Biochemist: The target is the bacterial ribosomal silencing factor RsfS: MRSIIGSLLEKKAHDVIVLDIRRISAMTDFVIIAGGSSDRQISSIANNLIDSIKKRPFGVEGLSGSRWVVIDYGDVIIHIIHDDLRPYYNLEGLWPDAKELIVEN

The starting minibinder is: SRERERRARIMRRVKRKLRERMGVPEEILERAPDAAGASIFRLYRQMKDAGLLPDPEEVRAFWETAEEAAREEEAA

Structure prediction before any mutation:
């Protein structure tokens, strides 16, 4: 988890949030949500993360369009989403009872 | 791997429940692969973009359906 967060911050991802859903969801343990202002920045953040983590993700979705990339490591799922799309899909609101950790630079 | 197979079974169960309960067209369900947990978010995106989740109640129903499917696979 710390290397994931470090990679996101290294690439200046926006408003990084960690949701602890271990007691809420059977699908994963943690959801990380990070913003980007352009498809180029989102692609850069996503590729840097994948290159930095030794483990292979179980799946990567959305990399070709680079407006919303989902990277699945099993117990952690990372969302790198365009700032304009973030409120529309409201990922933070999907688990209202989650313990939320806002990551400060 | 066993985790990939588990995720695929969860995704197939989600798709079946969405078809039965929400009438989701097969064309939309087929756009999300069965092989990875990330695919549930792709399905959420596709359904929301298609106007199938217009209100918060439908969004809640989608995610409750996904969680139910995951719990059933754990119990099986």
């Amino acid at each position: 988890m710390r290397s994931i967060i470090g990679s996101l911050l290294e690439k200046k991802a926006h408003d990084v949030i960690v949701l602890d859903i271990r007691r809420i969801s059977a699908m994963t343990d943690f959801v990380i949500i990070a913003g980007g202002s352009s498809d180029r920045q989102i692609s850069s953040i996503a590729n840097n993360l994948i290159d930095s983590i030794k483990k292979r993700p179980f799946g990567v979705e959305g990399l070709s369009g680079s407006r919303w990339v989902v990277i699945d490591y099993g117990d952690v799922i990372i969302h790198i989403i365009h700032d304009d799309l973030r409120p529309y899909y409201n990922l933070e609101g999907l688990w209202p009872d989650a313990k939320e950790l806002i990551v400060e630079n | 791997s066993r985790e990939r197979e588990r995720r695929a079974r969860i995704m197939r169960r989600v798709k079946r429940k969405l078809r039965e309960r929400m009438g989701v067209p097969e064309e939309i369900l087929e756009r999300a692969p069965d092989a990875a947990g990330a695919s549930i978010f792709r399905l959420y995106r596709q359904m929301k973009d298609a106007g199938l989740l217009p209100d918060p109640e439908e969004v809640r129903a989608f995610w409750e359906t996904a969680e139910e499917a995951a719990r059933e696979e754990e119990a099986a």

Structural biologist: Every structure and every change in binding we discuss is a prediction, not a measurement.

Biochemist: The first trial makes the replacements F41->L/R42->K in the binder. What happens?

Structural biologist: The pair ranks far lower. In binder helix 3, F41 lies against the target's W68, V70, I77, H79 and W95, whereas leucine keeps only H79 and W95. Lysine preserves the salt bridge to target E61, so the missing ring is the likelier cause, though the two changed together.

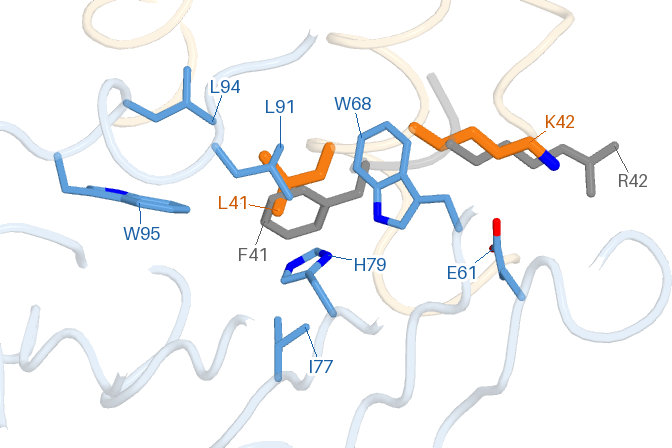
F41->L/R42->K near target E61, W68, H79 and W95, with old side chains gray, new ones orange and target residues blue. Only one of the repeated predictions is pictured each time, with dashes for its possible hydrogen bonds; only those that persist from model to model count as bonds in the text.

Biochemist: What about D49->N, further along that helix?

Structural biologist: It ranks about level, so the start remains the working design. Both side chains hydrogen-bond to target Y89, which suggests the charge is dispensable.

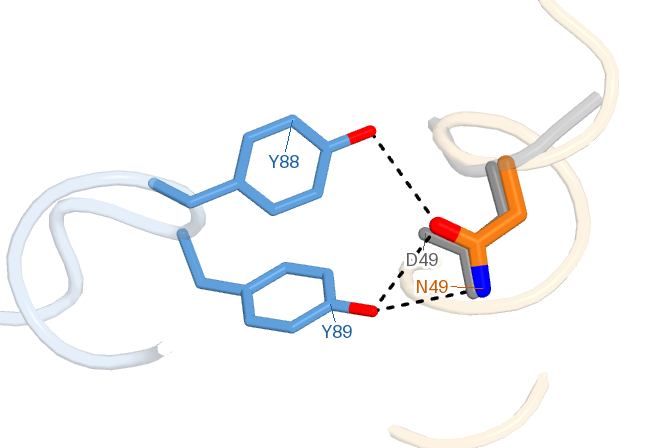
D49->N beside target Y88 and Y89.

Biochemist: And R42->L?

Structural biologist: The score is essentially unchanged, and arginine stays. Leucine gives up the salt bridge and only grazes target E61. That ion pair apparently adds little, perhaps because water competes for both charges.

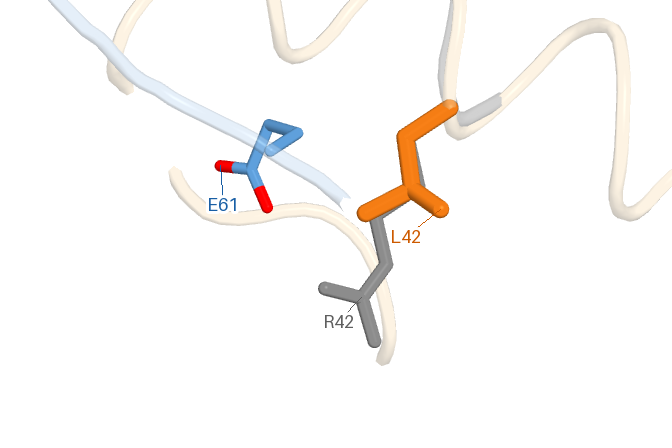
R42->L beside target E61.

Biochemist: How does M11->A/E64->K fare?

Structural biologist: It is expected to hurt. Neither position, in binder helices 1 and 4, steadily touches the target before or after. Yet the binder shifts, and its E3 and R4 lose interactions with target F58. Any effect is probably indirect, through the binder's own fold.

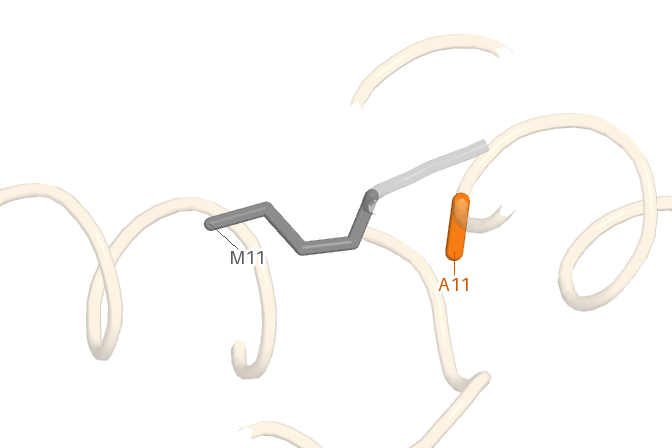
M11->A, with no target residue close enough to draw.

Biochemist: Next is R7->D/E67->A.

Structural biologist: That is inferior by the score. Binder R7 forms a salt bridge with target D72 and hydrogen-bonds to the G74 backbone. Binder E67 hydrogen-bonds to S25 and the A26 backbone in a target loop, and rests against M27. Both replacements lose these contacts, so either could be responsible.

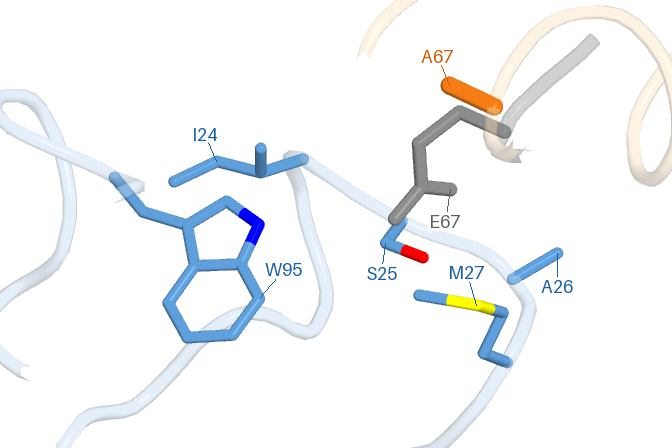
E67->A near target S25, A26 and M27.

Biochemist: What does Y44->W/A70->G do?

Structural biologist: It is expected to hurt badly. Binder Y44 hydrogen-bonds to the backbone of target Y89 and packs against Y89 and L94. Tryptophan reaches target W68 and still meets Y89, but loses that bond and L94, while binder R45 and D49 also let go of Y89. Glycine, meanwhile, hardly reaches target A26, where alanine sat.

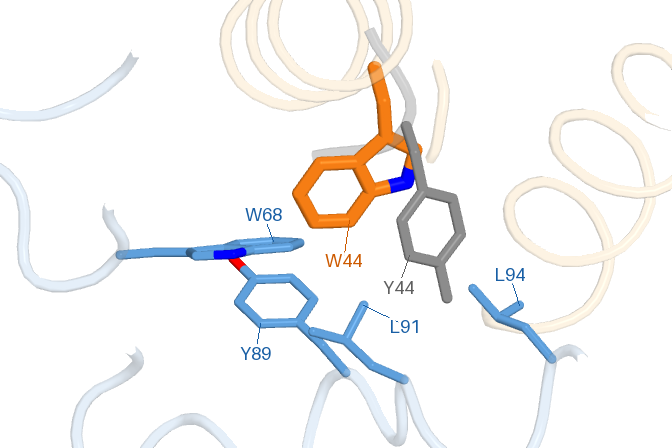
Y44->W among target W68, Y89, L91 and L94.

Biochemist: And E3->A/E67->Q?

Structural biologist: This ranks lower. Alanine drops the contact with target F58. Glutamine, though similar in shape to glutamate, trades the hydrogen bonds to target S25 and A26 for packing on I24. That loop may prefer a charged acceptor, but this pair cannot establish it.

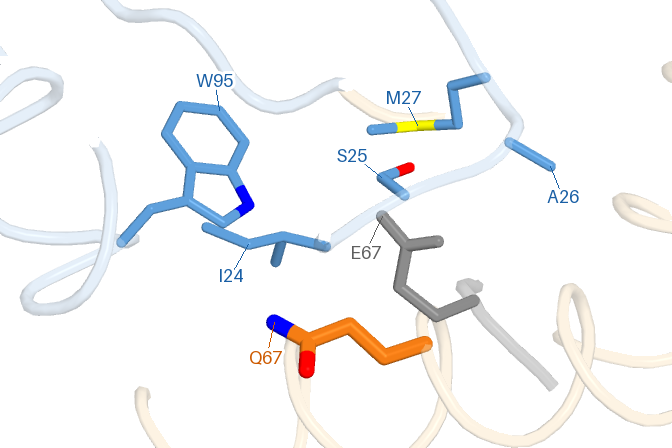
E67->Q near target I24, S25, A26 and M27.

Biochemist: What comes of F41->Y/A76->Q?

Structural biologist: It is superior by the score and becomes the working design. Tyrosine keeps the ring's contacts with target W68, V70, I77, H79 and W95, consistent with an aromatic suiting this largely hydrophobic patch. The binder's last residue makes no steady contact in either form. The contacts don't explain the gain, and neither replacement can take sole credit.

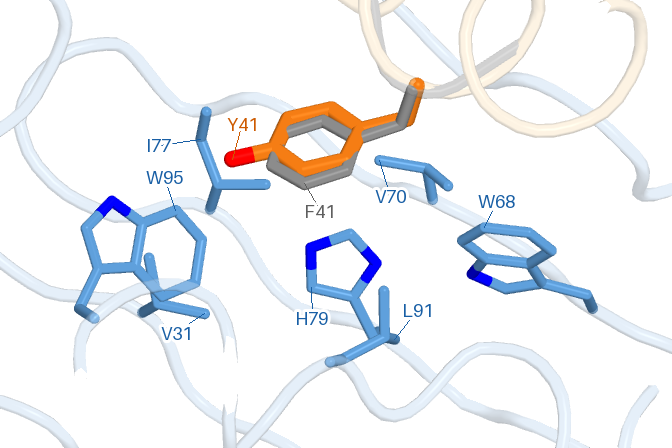
F41->Y among target W68, V70, I77, H79 and W95.

Biochemist: Now A35->E, in the binder loop before helix 3?

Structural biologist: That is expected to help, and it joins the working design. Alanine has no lasting contact, while glutamate reaches target F58. Packing its carbon chain against that ring plausibly outweighs sitting near the like charge of target D72.

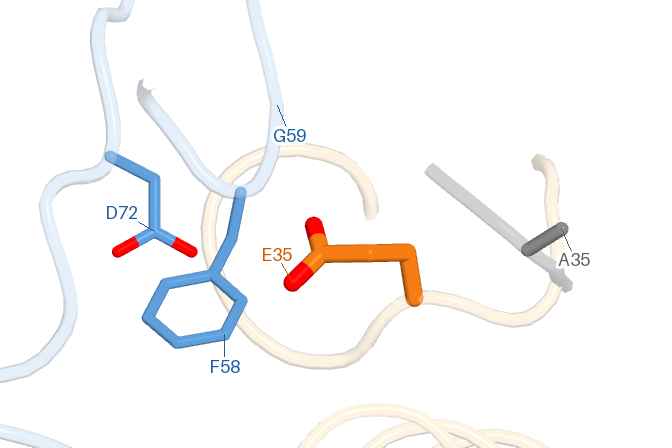
A35->E near target F58, G59 and D72.

Biochemist: How about A38->V/Y44->M?

Structural biologist: It ranks much lower. Binder A38 nestles against target G59, E61 and V70, but valine loses all three, and its branched shape is also less suited to a helix. Methionine touches target W68 instead of Y89 and has no hydroxyl to bond to that backbone. Either loss could matter.

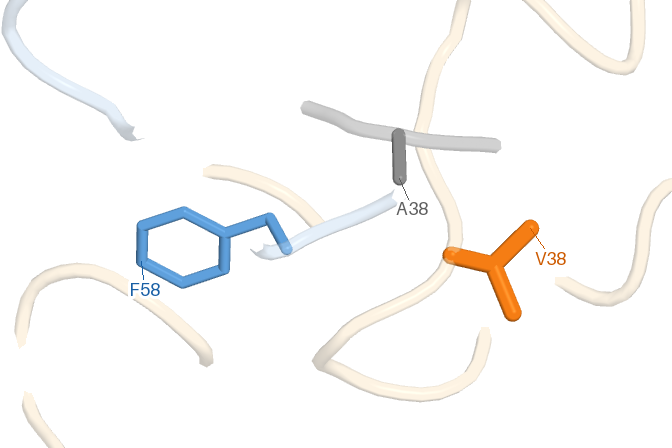
A38->V near target F58, with the old binder laid onto the new pose.

Biochemist: And M22->L/M47->L?

Structural biologist: This ranks higher, so both leucines enter the working design. Neither position, in binder helices 1 and 3, holds a target contact before or after. Elsewhere, binder I10 gains target M27 and binder Y44 gains target L94, while binder R4 and A38 lose some interactions. Leucine may settle the helices differently, but that is only an inference.

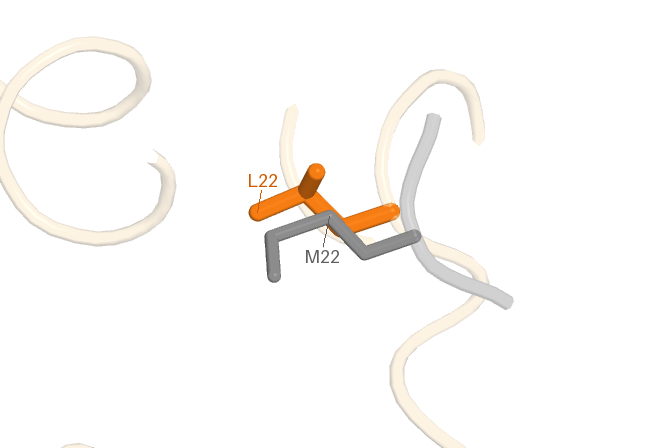
M22->L, with no target residue near enough to show.

Biochemist: What happens with S39->K?

Structural biologist: It is far inferior by the score, and the complex can no longer be placed reliably. Serine just brushes target E61. Lysine might seem a natural partner for that acid, but this spot near the start of binder helix 3 may need something small. Without a trustworthy structure, the reason stays uncertain.

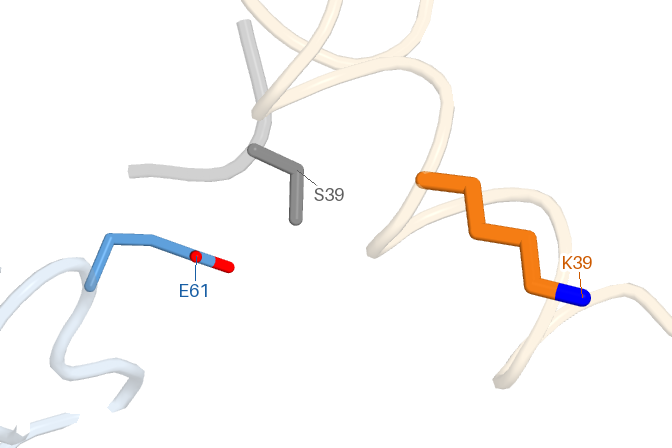
S39->K beside target E61, with the variant laid onto the earlier design's pose.

Biochemist: And A66->N, in binder helix 4?

Structural biologist: It is expected to hurt greatly. Alanine only skims target M27, and asparagine makes no steady contact. The binder moves, its E35 leaving target F58 and its A38 leaving target G59 and D72. Asparagine is a poorer helix former, so a disturbed fold seems likelier than the loss of that faint contact.

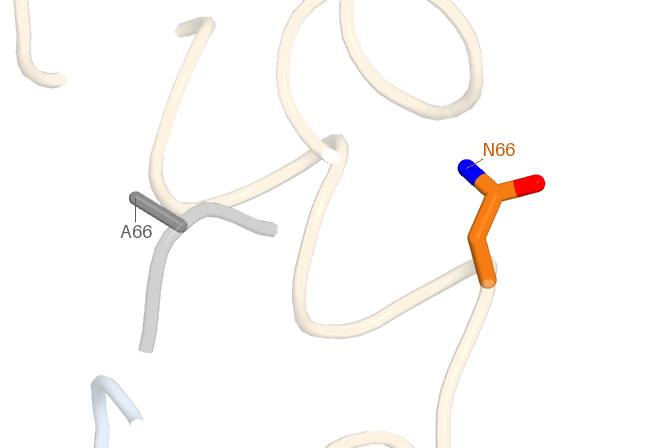
A66->N, with the old binder laid onto the new pose and no target residue close enough to draw.

Biochemist: What does E35->W give?

Structural biologist: A design that ranks lower. Tryptophan keeps target F58, adds G59 and removes the like charge near D72. However, binder A38 exchanges target G59 for V70, and binder I10 and I40 lose target M27. The bulky ring may gain local contact at the expense of the overall fit.

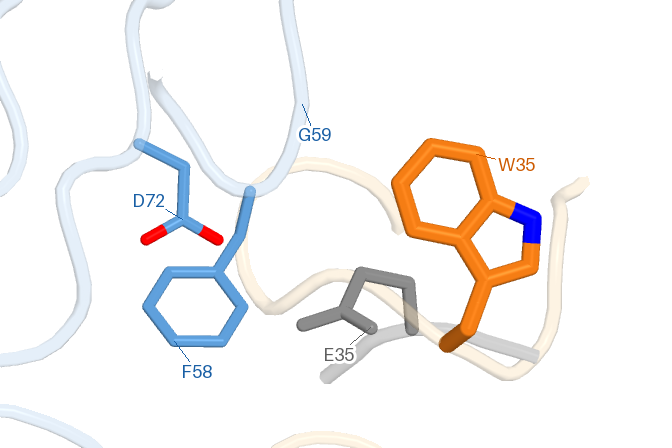
E35->W near target F58, G59 and D72.

Biochemist: Next, R4->M/R7->F in binder helix 1.

Structural biologist: By the score, that is much inferior. Both arginines lie against target F58, and R7 also pairs with target D72. Methionine finds no steady partner, and phenylalanine merely brushes target M27. Arginine can offer both packing and charge here, which these hydrophobic side chains apparently fail to replace.

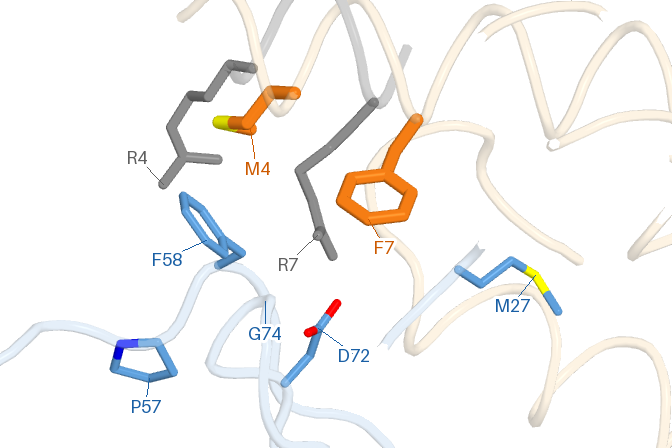
R4->M/R7->F near target M27, F58 and D72.

Biochemist: And E35->N/V59->I?

Structural biologist: The combination ranks far lower. The shorter asparagine scarcely reaches target F58. In binder helix 4, valine grazes target L94, whereas isoleucine meets W68 and Y89. Binder Y44 loses both L94 and its bond to the Y89 backbone, so crowding is possible, though the replacements aren't separated.

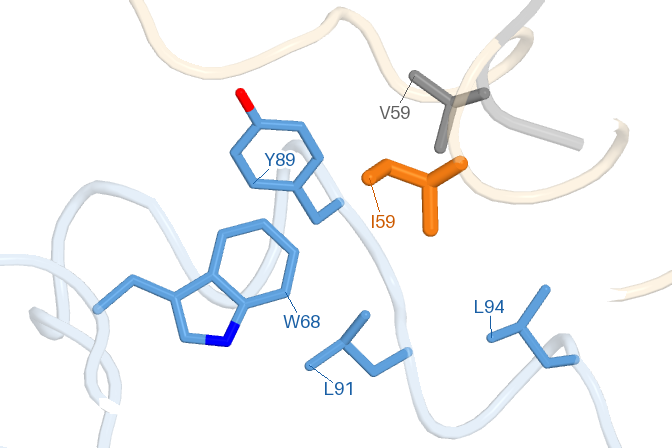
V59->I near target W68, Y89 and L94, with the old binder laid onto the new pose.

Biochemist: How does R7->V/E67->T do?

Structural biologist: It is expected to hurt severely, and no dependable binding arrangement emerges. It removes the side chains that bond to target D72 and the S25 loop. Both newcomers are short and branched near the backbone, so lost reach and weaker helices are plausible causes.

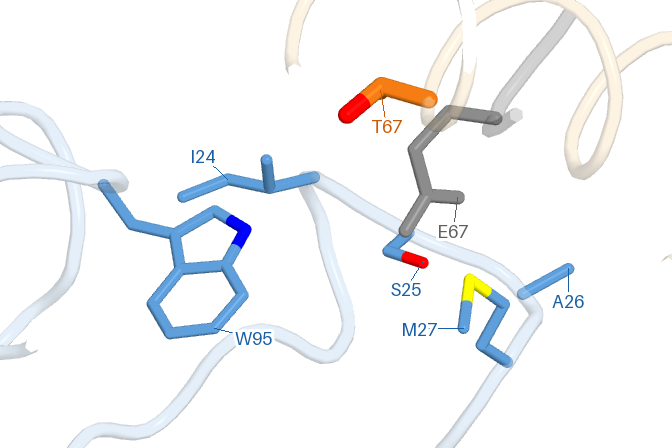
E67->T near target S25, A26 and M27.

Biochemist: What about A38->P/R45->G?

Structural biologist: It ranks much lower. Proline touches target G59, E61, V70 and D72, but lacks the backbone NH with which alanine can bond to D72. Glycine nearly abandons the arginine's packing on target W68 and Y89, and may loosen binder helix 3. The blame could lie with either.

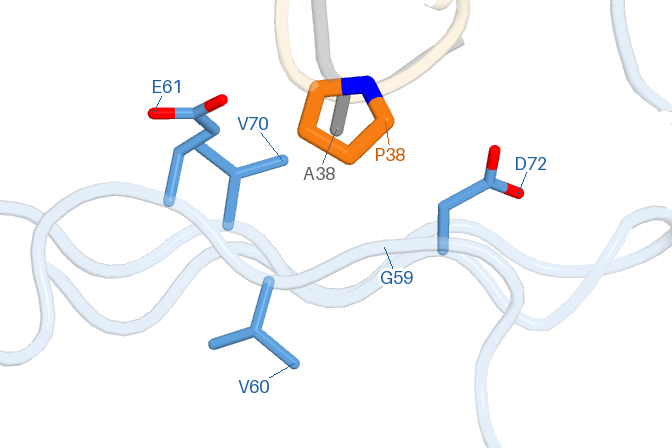
A38->P near target G59, E61, V70 and D72.

Biochemist: And A70->G alone?

Structural biologist: That is inferior by the score. In the working design, alanine rests on target M27, while glycine only grazes A26 and M27. Binder E67 loses its M27 contact too. The methyl group probably supplies both packing and helix stability.

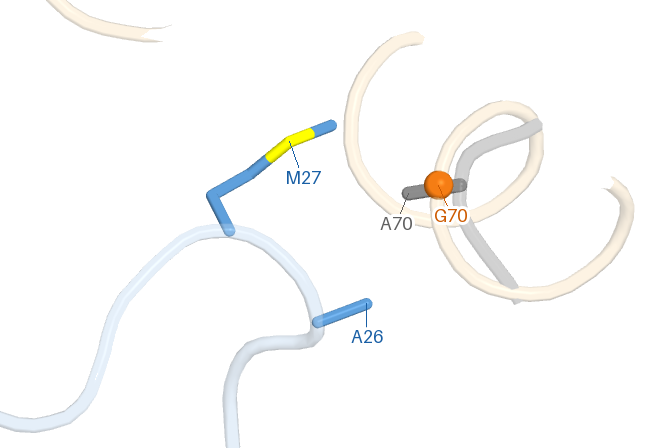
A70->G beside target A26 and M27.

Biochemist: Which design is best overall?

Structural biologist: The one carrying M22->L/A35->E/F41->Y/M47->L/A76->Q. It ranks far higher than the start, with a confidently predicted interface: SRERERRARIMRRVKRKLRERLGVPEEILERAPDEAGASIYRLYRQLKDAGLLPDPEEVRAFWETAEEAAREEEAQ

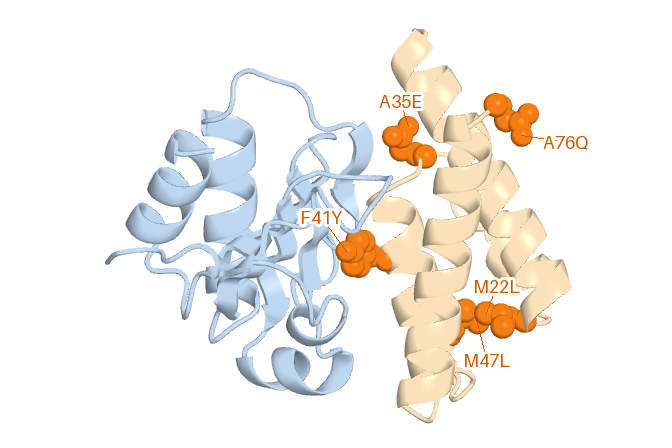
The final complex, with the target pale blue, the binder pale orange and side chains that differ from the start as orange spheres.

Biochemist: So what does RsfS want from a binder?

Structural biologist: The predictions favor an aromatic at binder position 41, tyrosine in the best design, against the target patch around W68, V70 and W95. Beside it, they favor binder Y44 and R45 on target Y89, with aspartate or asparagine at 49 for a hydrogen bond. On the flanks, they favor binder R4, R7 and E35 around target F58, with R7 pairing with target D72, and binder E67 bonding to the target's S25 loop. Several of these preferences rest on paired replacements, so they are tentative.

They also favor small residues at binder positions 38, 39, 66 and 70, and the leucine pair at 22 and 47, while the charge at 42 looks optional. They argue against tryptophan at 35, lysine at 39, asparagine at 66 or glycine at 70, and against adding contacts at the cost of the existing hydrogen bonds to the target's backbone.